Client: My target is 7,8-dihydroneopterin aldolase from Gammaproteobacteria: MQDIVFIEGLHTKAVIGVYEWEKVIWQELVFDIEMEHDNRVPAANDDIHKTLDYEAISNAIKGFCKEHQFELIETLAERLCALLIDRFGLTTITMTLRKPGAVPSARAVGVKIRRSA

My starting design is a 69-residue minibinder: QYPSMGGVKLTPEQAERLEARYEARLAARRAFADSGNRSPQARRDLAEAHRDLLSYYRRVKRKWLRSLQ

The two are predicted to dock like this:
């Protein structure tokens, strides 16, 4: 099992959903992500340039959600994982994407996917 | 900038009002969840917020459709 860098509870806005009213508003999505990374490498010399840049990764997630619209959260999660792997050179990412309020009687519905380079 | 993925075109004011209703529904959802999904009043408030959101969207859609004539 490789070390993990994680981002938990990242809130962002997206246009997402199959209903007409969803296509004209920004809805909140919540991301948890775990990324495999050998944390001994940056730790060896306290080297920020060898760590995963979780601020840049967070901004990439927000930017992707701003720039792209989908009907299905499955599609968004799939495309976003592919983007993050490619842009940041990740080996493995696990993403949990939650859509609060999608089912009024549920706290959230969501998907959890794992993808590797 | 306001989304326009659907065919319906909203003015900036309409989009803001629609989003405010979405945010109210989300807040009502949170209040219901905070009660452990058990408060009858919070359940009714959520149902009302949901109806308000849909009603407002239908009203703006109807207005937009008439403007196409």
């Amino acid at each position: 099992m490789q070390d993990i860098v994680f981002i938990e509870g990242l809130h962002t806005k997206a246009v997402i959903g199959v209903y007409e009213w969803e296509k004209v508003i920004w809805q909140e999505l919540v991301f948890d992500i775990e990324m495999e990374h050998d944390n001994r490498v940056p730790a060896a010399n306290d080297d920020i340039h060898k760590t995963l840049d979780y601020e840049a990764i967070s901004n990439a997630i927000k930017g992707f959600c701003k720039e792209h619209q989908f009907e299905l959260i499955e599609t968004l999660a799939e495309r976003l994982c592919a983007l993050l792997i490619d842009r940041f050179g990740l080996t493995t990412i696990t993403m949990t994407l939650r859509k609060p309020g999608a089912v009024p009687s549920a706290r959230a519905v969501g998907v959890k996917i794992r993808r590797s380079a | 900038q306001y989304p326009s993925m659907g065919g319906v075109k909203l003015t900036p004011e309409q989009a803001e009002r629609l989003e405010a209703r979405y945010e109210a529904r989300l807040a009502a959802r949170r209040a219901f969840a905070d009660s452990g999904n058990r408060s009858p009043q919070a359940r009714r408030d959520l149902a009302e917020a949901h109806r308000d959101l849909l009603s407002y969207y239908r009203r703006v859609k109807r207005k937009w459709l008439r403007s196409l004539q």

Where do they meet?

Consultant: The binder uses an opening loop and two helices. Much of it gathers around the target's hydrophobic Trp21, Val24 and Ile25, with salt bridges to target Lys13 and Glu20. The first helix also follows the target stretch from Pro100 to Arg107. Every structure and every effect on binding here is computed by a prediction model, and none is measured.

Client: If alanine in place of Pro3 were adopted in the binder, would it be worth keeping?

Consultant: Not especially; predicted binding barely changes. This loop proline rests against target Val15, Val24, Ile25 and Trp26, while alanine only grazes the surface. Those contacts seem dispensable in this setting, and the start remains the working design.

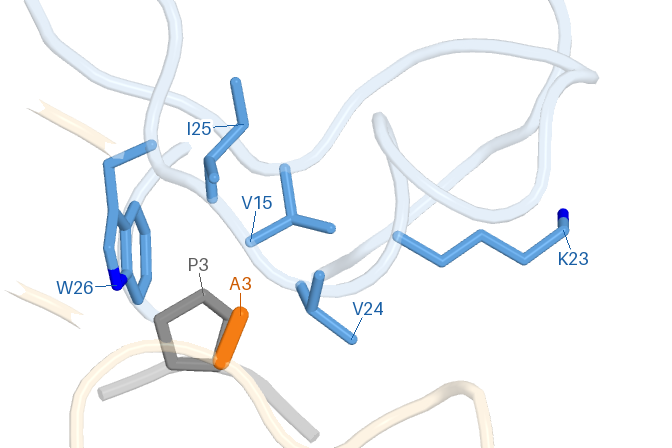
Alanine (orange) in place of Pro3 (gray), with target Val15, Lys23, Val24, Ile25 and Trp26 in blue. Here and below, any dashes link polar atoms that lie close in one sampled model; only those that persist from model to model count as bonds in the text.

Client: Suppose isoleucine in place of Leu53 were introduced. What would happen to binding?

Consultant: It would be expected to weaken. Leu53, in the second helix, lies against target Trp21, and with isoleucine the binder cannot be placed reliably. Branching next to the backbone may suit the helix or that ring less well. Leucine stays.

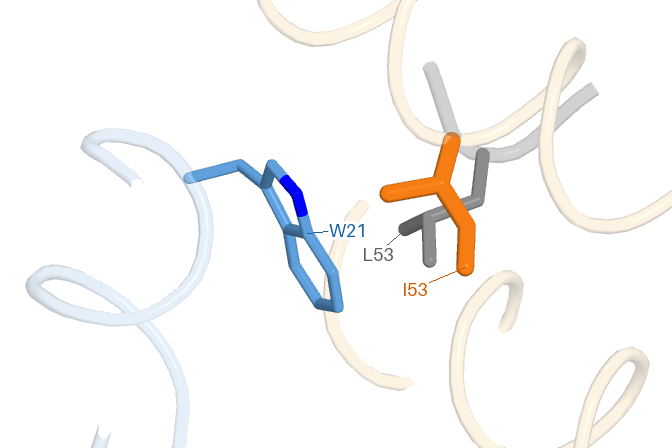
Isoleucine in place of Leu53, with target Trp21.

Client: In which direction does asparagine in place of Met5 push binding?

Consultant: Nowhere much, as modelled. The loop methionine touches target Val15, Lys23, Gln69 and Phe70, whereas the shorter, polar asparagine finds no lasting partner. That patch apparently contributes little, and the candidate is set aside.

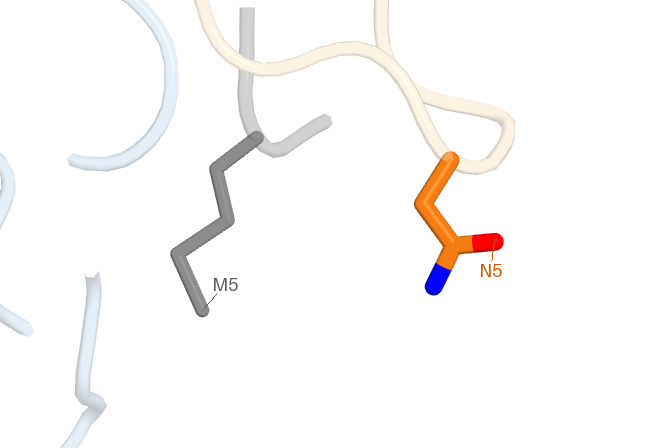
Asparagine in place of Met5, with the old binder laid onto the new pose and no target residue near enough to draw.

Client: Would phenylalanine in place of Tyr57 be worth keeping?

Consultant: Yes, predicted binding improves, and it enters the working design. Removing the hydroxyl costs a hydrogen bond to target Glu20, but this second-helix ring still nestles against target Glu20, Trp21 and Val24. Binder His50 also gains contact with target Pro104. The ring is probably what counts on this largely hydrophobic patch.

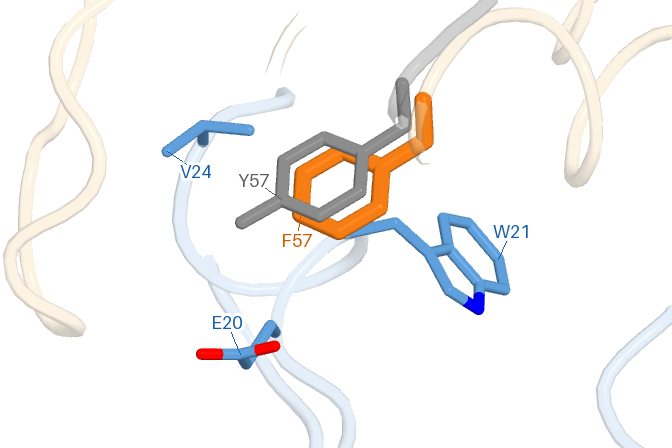
Phenylalanine in place of Tyr57, with target Glu20, Trp21 and Val24.

Client: Suppose we put tryptophan in place of Leu18. What happens?

Consultant: Predicted binding weakens sharply. Leu18, in the first helix, sits against target Ile25, and the tryptophan candidate has no dependable binding arrangement. The double ring may be too bulky there, so leucine stays.

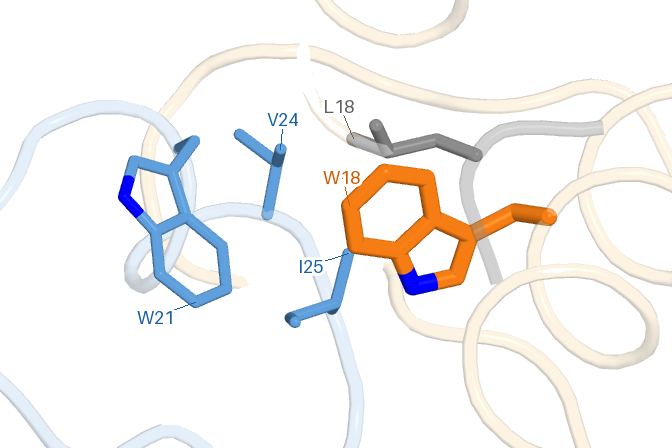
Tryptophan in place of Leu18, with target Trp21, Val24 and Ile25.

Client: Which way does leucine in place of Lys61 push binding?

Consultant: Steeply downward, in the prediction. Lys61 reaches from the second helix to form a salt bridge with target Glu20. Leucine has no charge to offer, and the binder's placement becomes uncertain, which suggests that the pairing matters. Lysine is retained.

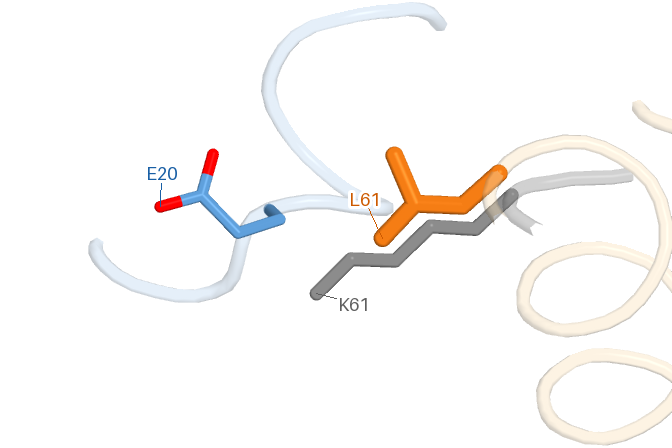
Leucine in place of Lys61, with target Glu20.

Client: If leucine in place of Glu19 and glutamine in place of Ala33 were adopted together, would they be worth keeping?

Consultant: No, computed binding declines greatly. Both lie in the first helix, where Glu19 hydrogen-bonds to the backbone of target Trp26 and Ala33 brushes target Arg107. Leucine's side chain cannot make that bond, and glutamine needs more room. The resulting complex is uncertain, however, and neither mutation can be blamed alone.

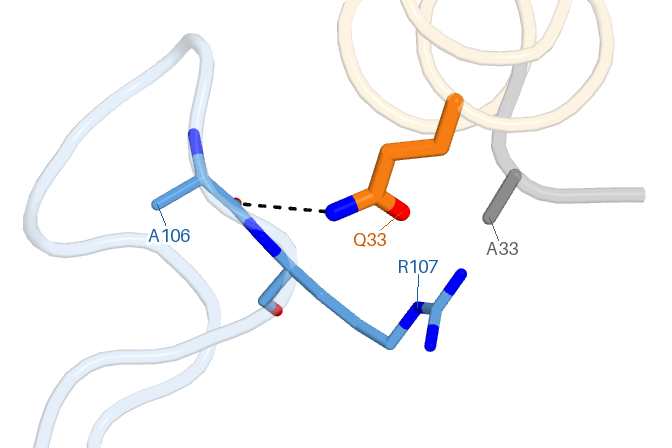
Glutamine in place of Ala33, with target Ala106 and Arg107.

Client: Suppose histidine in place of Arg29 were introduced. How would binding respond?

Consultant: It is predicted to improve, so histidine is carried forward. From the first helix, arginine touches target Arg107 and hydrogen-bonds to the backbone of target Ala106. Histidine keeps both interactions and adds contact with target Gly101 and Pro104, although binder His50 leaves that proline. A compact, mostly neutral side chain may sit more comfortably beside the target's positive arginine.

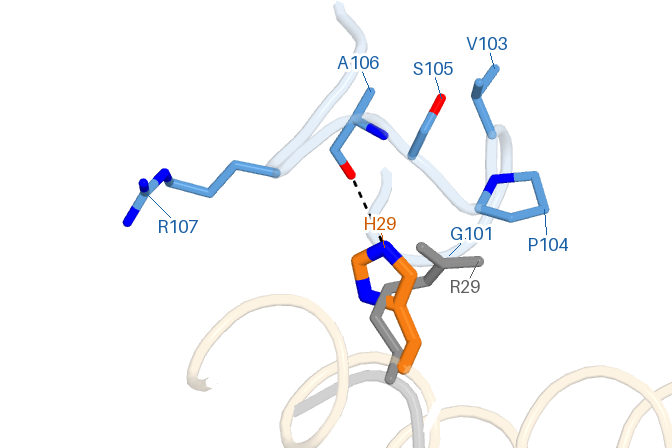
Histidine in place of Arg29, with target Gly101 and Val103 through Arg107.

Client: In which direction does histidine in place of Tyr22 move binding?

Consultant: Downward, as computed. Either ring reaches from the first helix to target Ile25 and Gln27, but only tyrosine hydrogen-bonds to the backbone of target Glu28. Histidine is probably too short for that bond, and tyrosine stays.

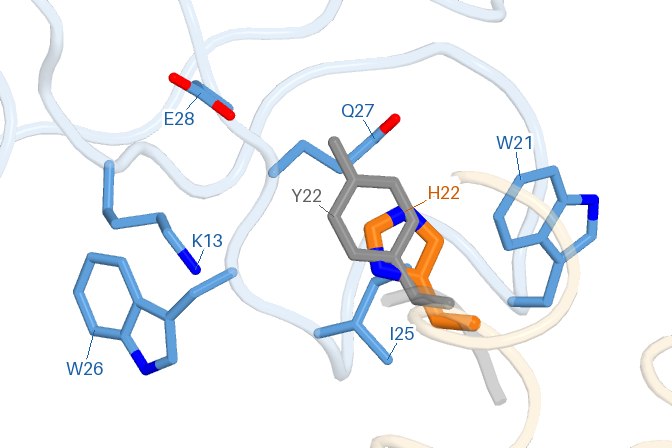
Histidine in place of Tyr22, with target residues including Ile25, Gln27 and Glu28.

Client: Is phenylalanine in place of Ser4 worth adopting?

Consultant: Not particularly; modelled binding hardly moves. The loop serine skims target Lys23, and phenylalanine leans on it more fully. Covering a flexible, charged side chain may simply earn little.

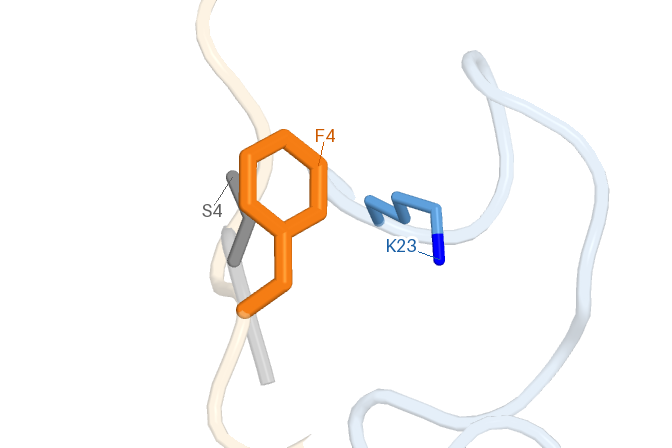
Phenylalanine in place of Ser4, with target Lys23.

Client: Suppose a candidate has alanine in place of His29 and methionine in place of Leu53. What then?

Consultant: Little change is predicted, so the working design stands. Alanine gives up the bond to target Ala106 and most of histidine's packing, while methionine maintains contact with target Trp21. Meanwhile, binder Gln1 gains a backbone hydrogen bond to target Trp26, and binder Pro3 settles against target Ile25 and Trp26. Gains may offset losses, but the two mutations' effects cannot be separated.

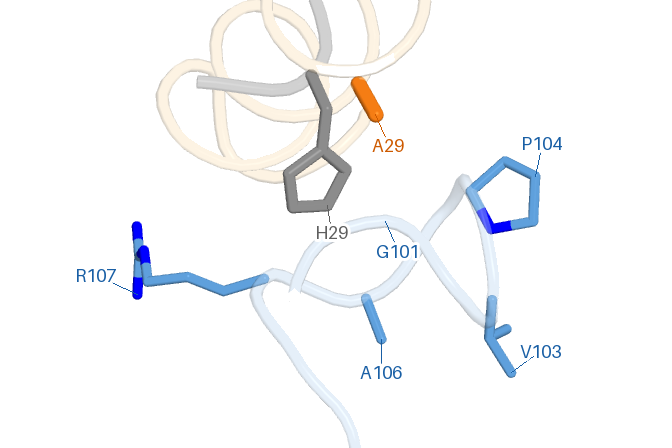
Alanine in place of His29, with target Gly101, Val103, Pro104, Ala106 and Arg107.

Client: Where does phenylalanine in place of Asn37 push binding?

Consultant: Upward, by prediction, and it joins the working design. In the loop between the helices, asparagine touches target Ser105 and hydrogen-bonds to its backbone. Phenylalanine loses the bond but spreads across target Ser105, Ala106 and Arg107. The broader contact plausibly outweighs a bond that water could also supply.

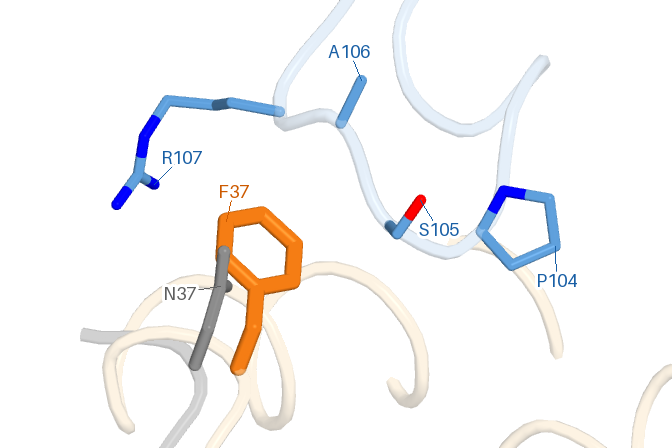
Phenylalanine in place of Asn37, with target Pro104 through Arg107.

Client: Would arginine in place of Tyr2, together with glutamine in place of Glu19, be worth keeping?

Consultant: Yes, computed binding improves, and both are kept. Tyr2 has no consistent partner, whereas arginine reaches from the opening loop to the oppositely charged target Glu71. Glutamine preserves glutamate's packing against target Trp26 and the bond to its backbone, and binder Leu18 gains contact with target Val24. Either mutation, or both, could be responsible.

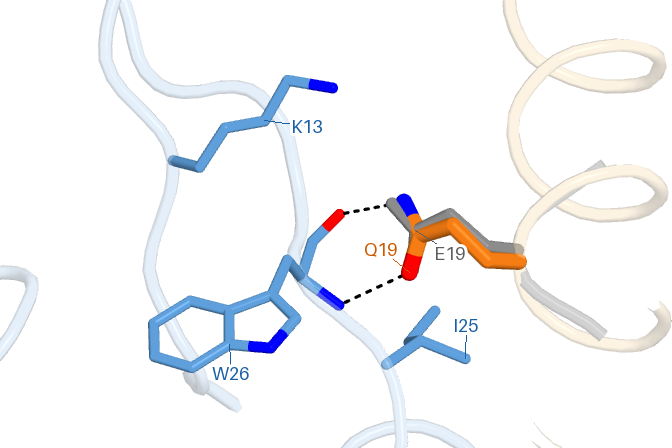
Glutamine in place of Glu19, with target Lys13, Ile25 and Trp26.

Client: Suppose asparagine in place of Tyr22 were introduced. What would binding do?

Consultant: It is expected to weaken, so tyrosine remains. Asparagine still touches target Ile25 but loses target Gln27 and the bond to the backbone of target Glu28. As with histidine, a shorter polar side chain seems unable to match tyrosine's reach.

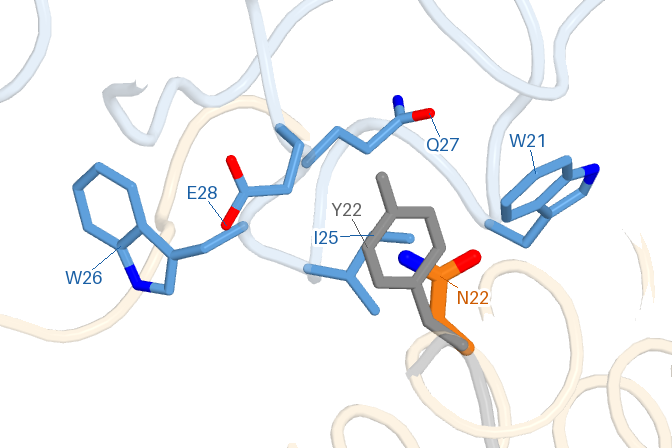
Asparagine in place of Tyr22, with target Trp21 and Ile25 through Glu28.

Client: In which direction do lysine in place of Pro3 and lysine in place of Leu18 push binding?

Consultant: Far downward, as modelled, and neither is kept. Binder position 3 loses contact with target Lys23, and binder Met5 leaves target Gln69. The lysine at 18 still lies against target Val24 and Ile25, putting a charge beside hydrophobic side chains. That could be costly, as could repulsion between the loop lysine and target Lys23; this candidate cannot distinguish them.

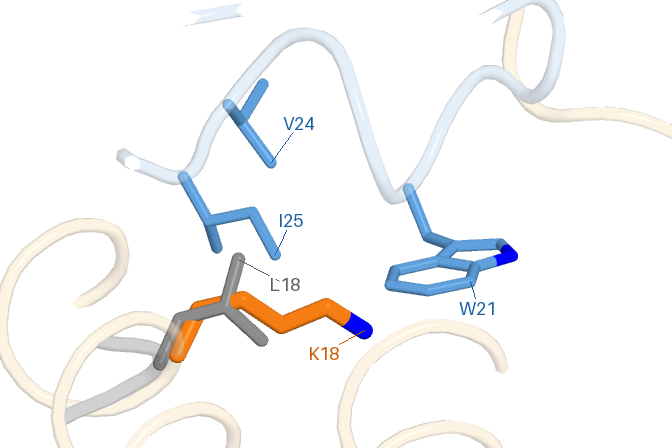
Lysine in place of Leu18, with target Trp21, Val24 and Ile25.

Client: If lysine in place of Leu10 and valine in place of Phe32 were adopted, would they help?

Consultant: No, predicted binding falls heavily, so both are dropped. Leu10, in the opening loop, rests on target Val24, which lysine scarcely reaches. Position 32, in the first helix, only grazes target Pro104 with either residue. Lost hydrophobic contact is a plausible cause, though valine might also unsettle the helix.

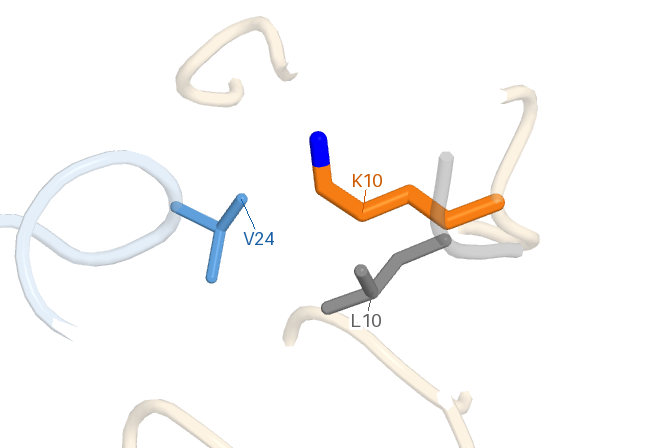
Lysine in place of Leu10, with target Val24.

Client: Suppose the binder carries aspartate in place of Leu53. What happens to binding?

Consultant: It is predicted to weaken greatly, and leucine stays. Aspartate hardly reaches target Trp21. Binder Leu18 also loses target Val24 and Ile25, and binder Met5 loses target Gln69. New contacts, from binder Arg25 to target Trp21 and binder His29 to the backbone of target Val103, do not compensate. A short, charged side chain probably makes a poor partner for that aromatic ring.

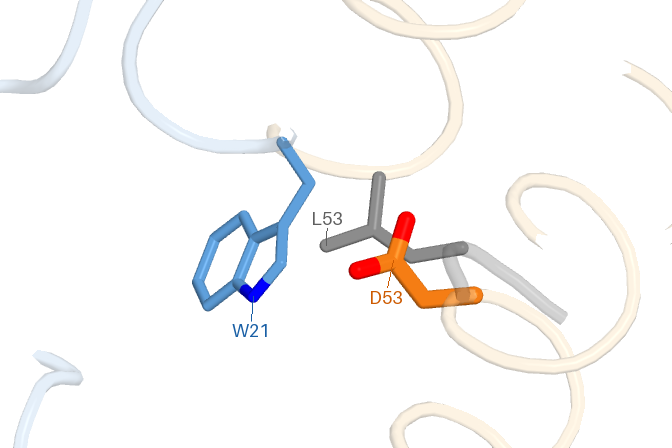
Aspartate in place of Leu53, with target Trp21.

Client: Which design comes out best overall?

Consultant: The one with arginine in place of Tyr2, glutamine in place of Glu19, histidine in place of Arg29, and phenylalanine in place of both Asn37 and Tyr57. Its predicted binding is far better than the start's, and its interface is modelled with confidence. Its sequence is: QRPSMGGVKLTPEQAERLQARYEARLAAHRAFADSGFRSPQARRDLAEAHRDLLSYFRRVKRKWLRSLQ

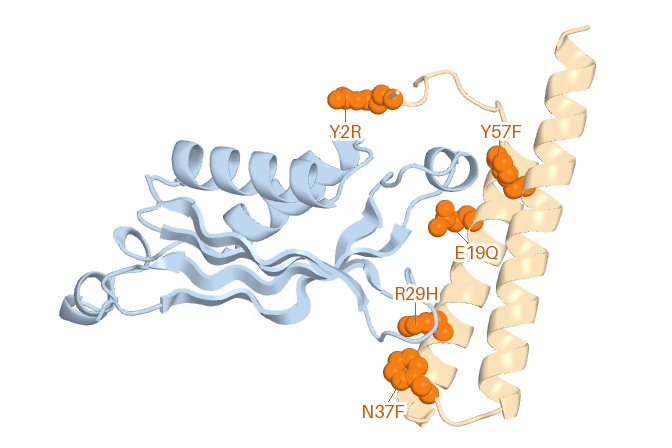
The whole final complex, with the target pale blue, the binder pale orange and side chains that differ from the start as orange spheres.

Client: So what does this target want from a binder?

Consultant: The predictions favor hydrophobic cover for target Trp21, Val24 and Ile25, supplied by binder leucines at 10, 18, 53 and 54 and phenylalanine at 57. Methionine at 53 appears tolerable, though it is seen only alongside another mutation.

Around that patch, they favor polar groups with enough reach: binder Lys61 pairing with target Glu20, Tyr22 bonding to the backbone of target Glu28, and glutamine or glutamate at 19 bonding to the backbone of target Trp26. Along the target loop from Gly101 to Arg107, they prefer histidine over arginine at binder position 29 and phenylalanine over asparagine at 37. Binder Arg2 near target Glu71 may help, though its effect is not isolated. The best design also has salt bridges from its Glu23 to target Lys13 and its Asp34 to target Arg107, which no candidate tests.

The predictions argue against tryptophan at binder position 18, isoleucine or aspartate at 53, shorter side chains at 22 and losing the charge at 61. Less certainly, because the evidence comes from paired mutations, they discourage lysine at 10 or 18, where it brings a charge to the hydrophobic patch. Single mutations at positions 3, 4 and 5 make little predicted difference, even when they add or remove contacts.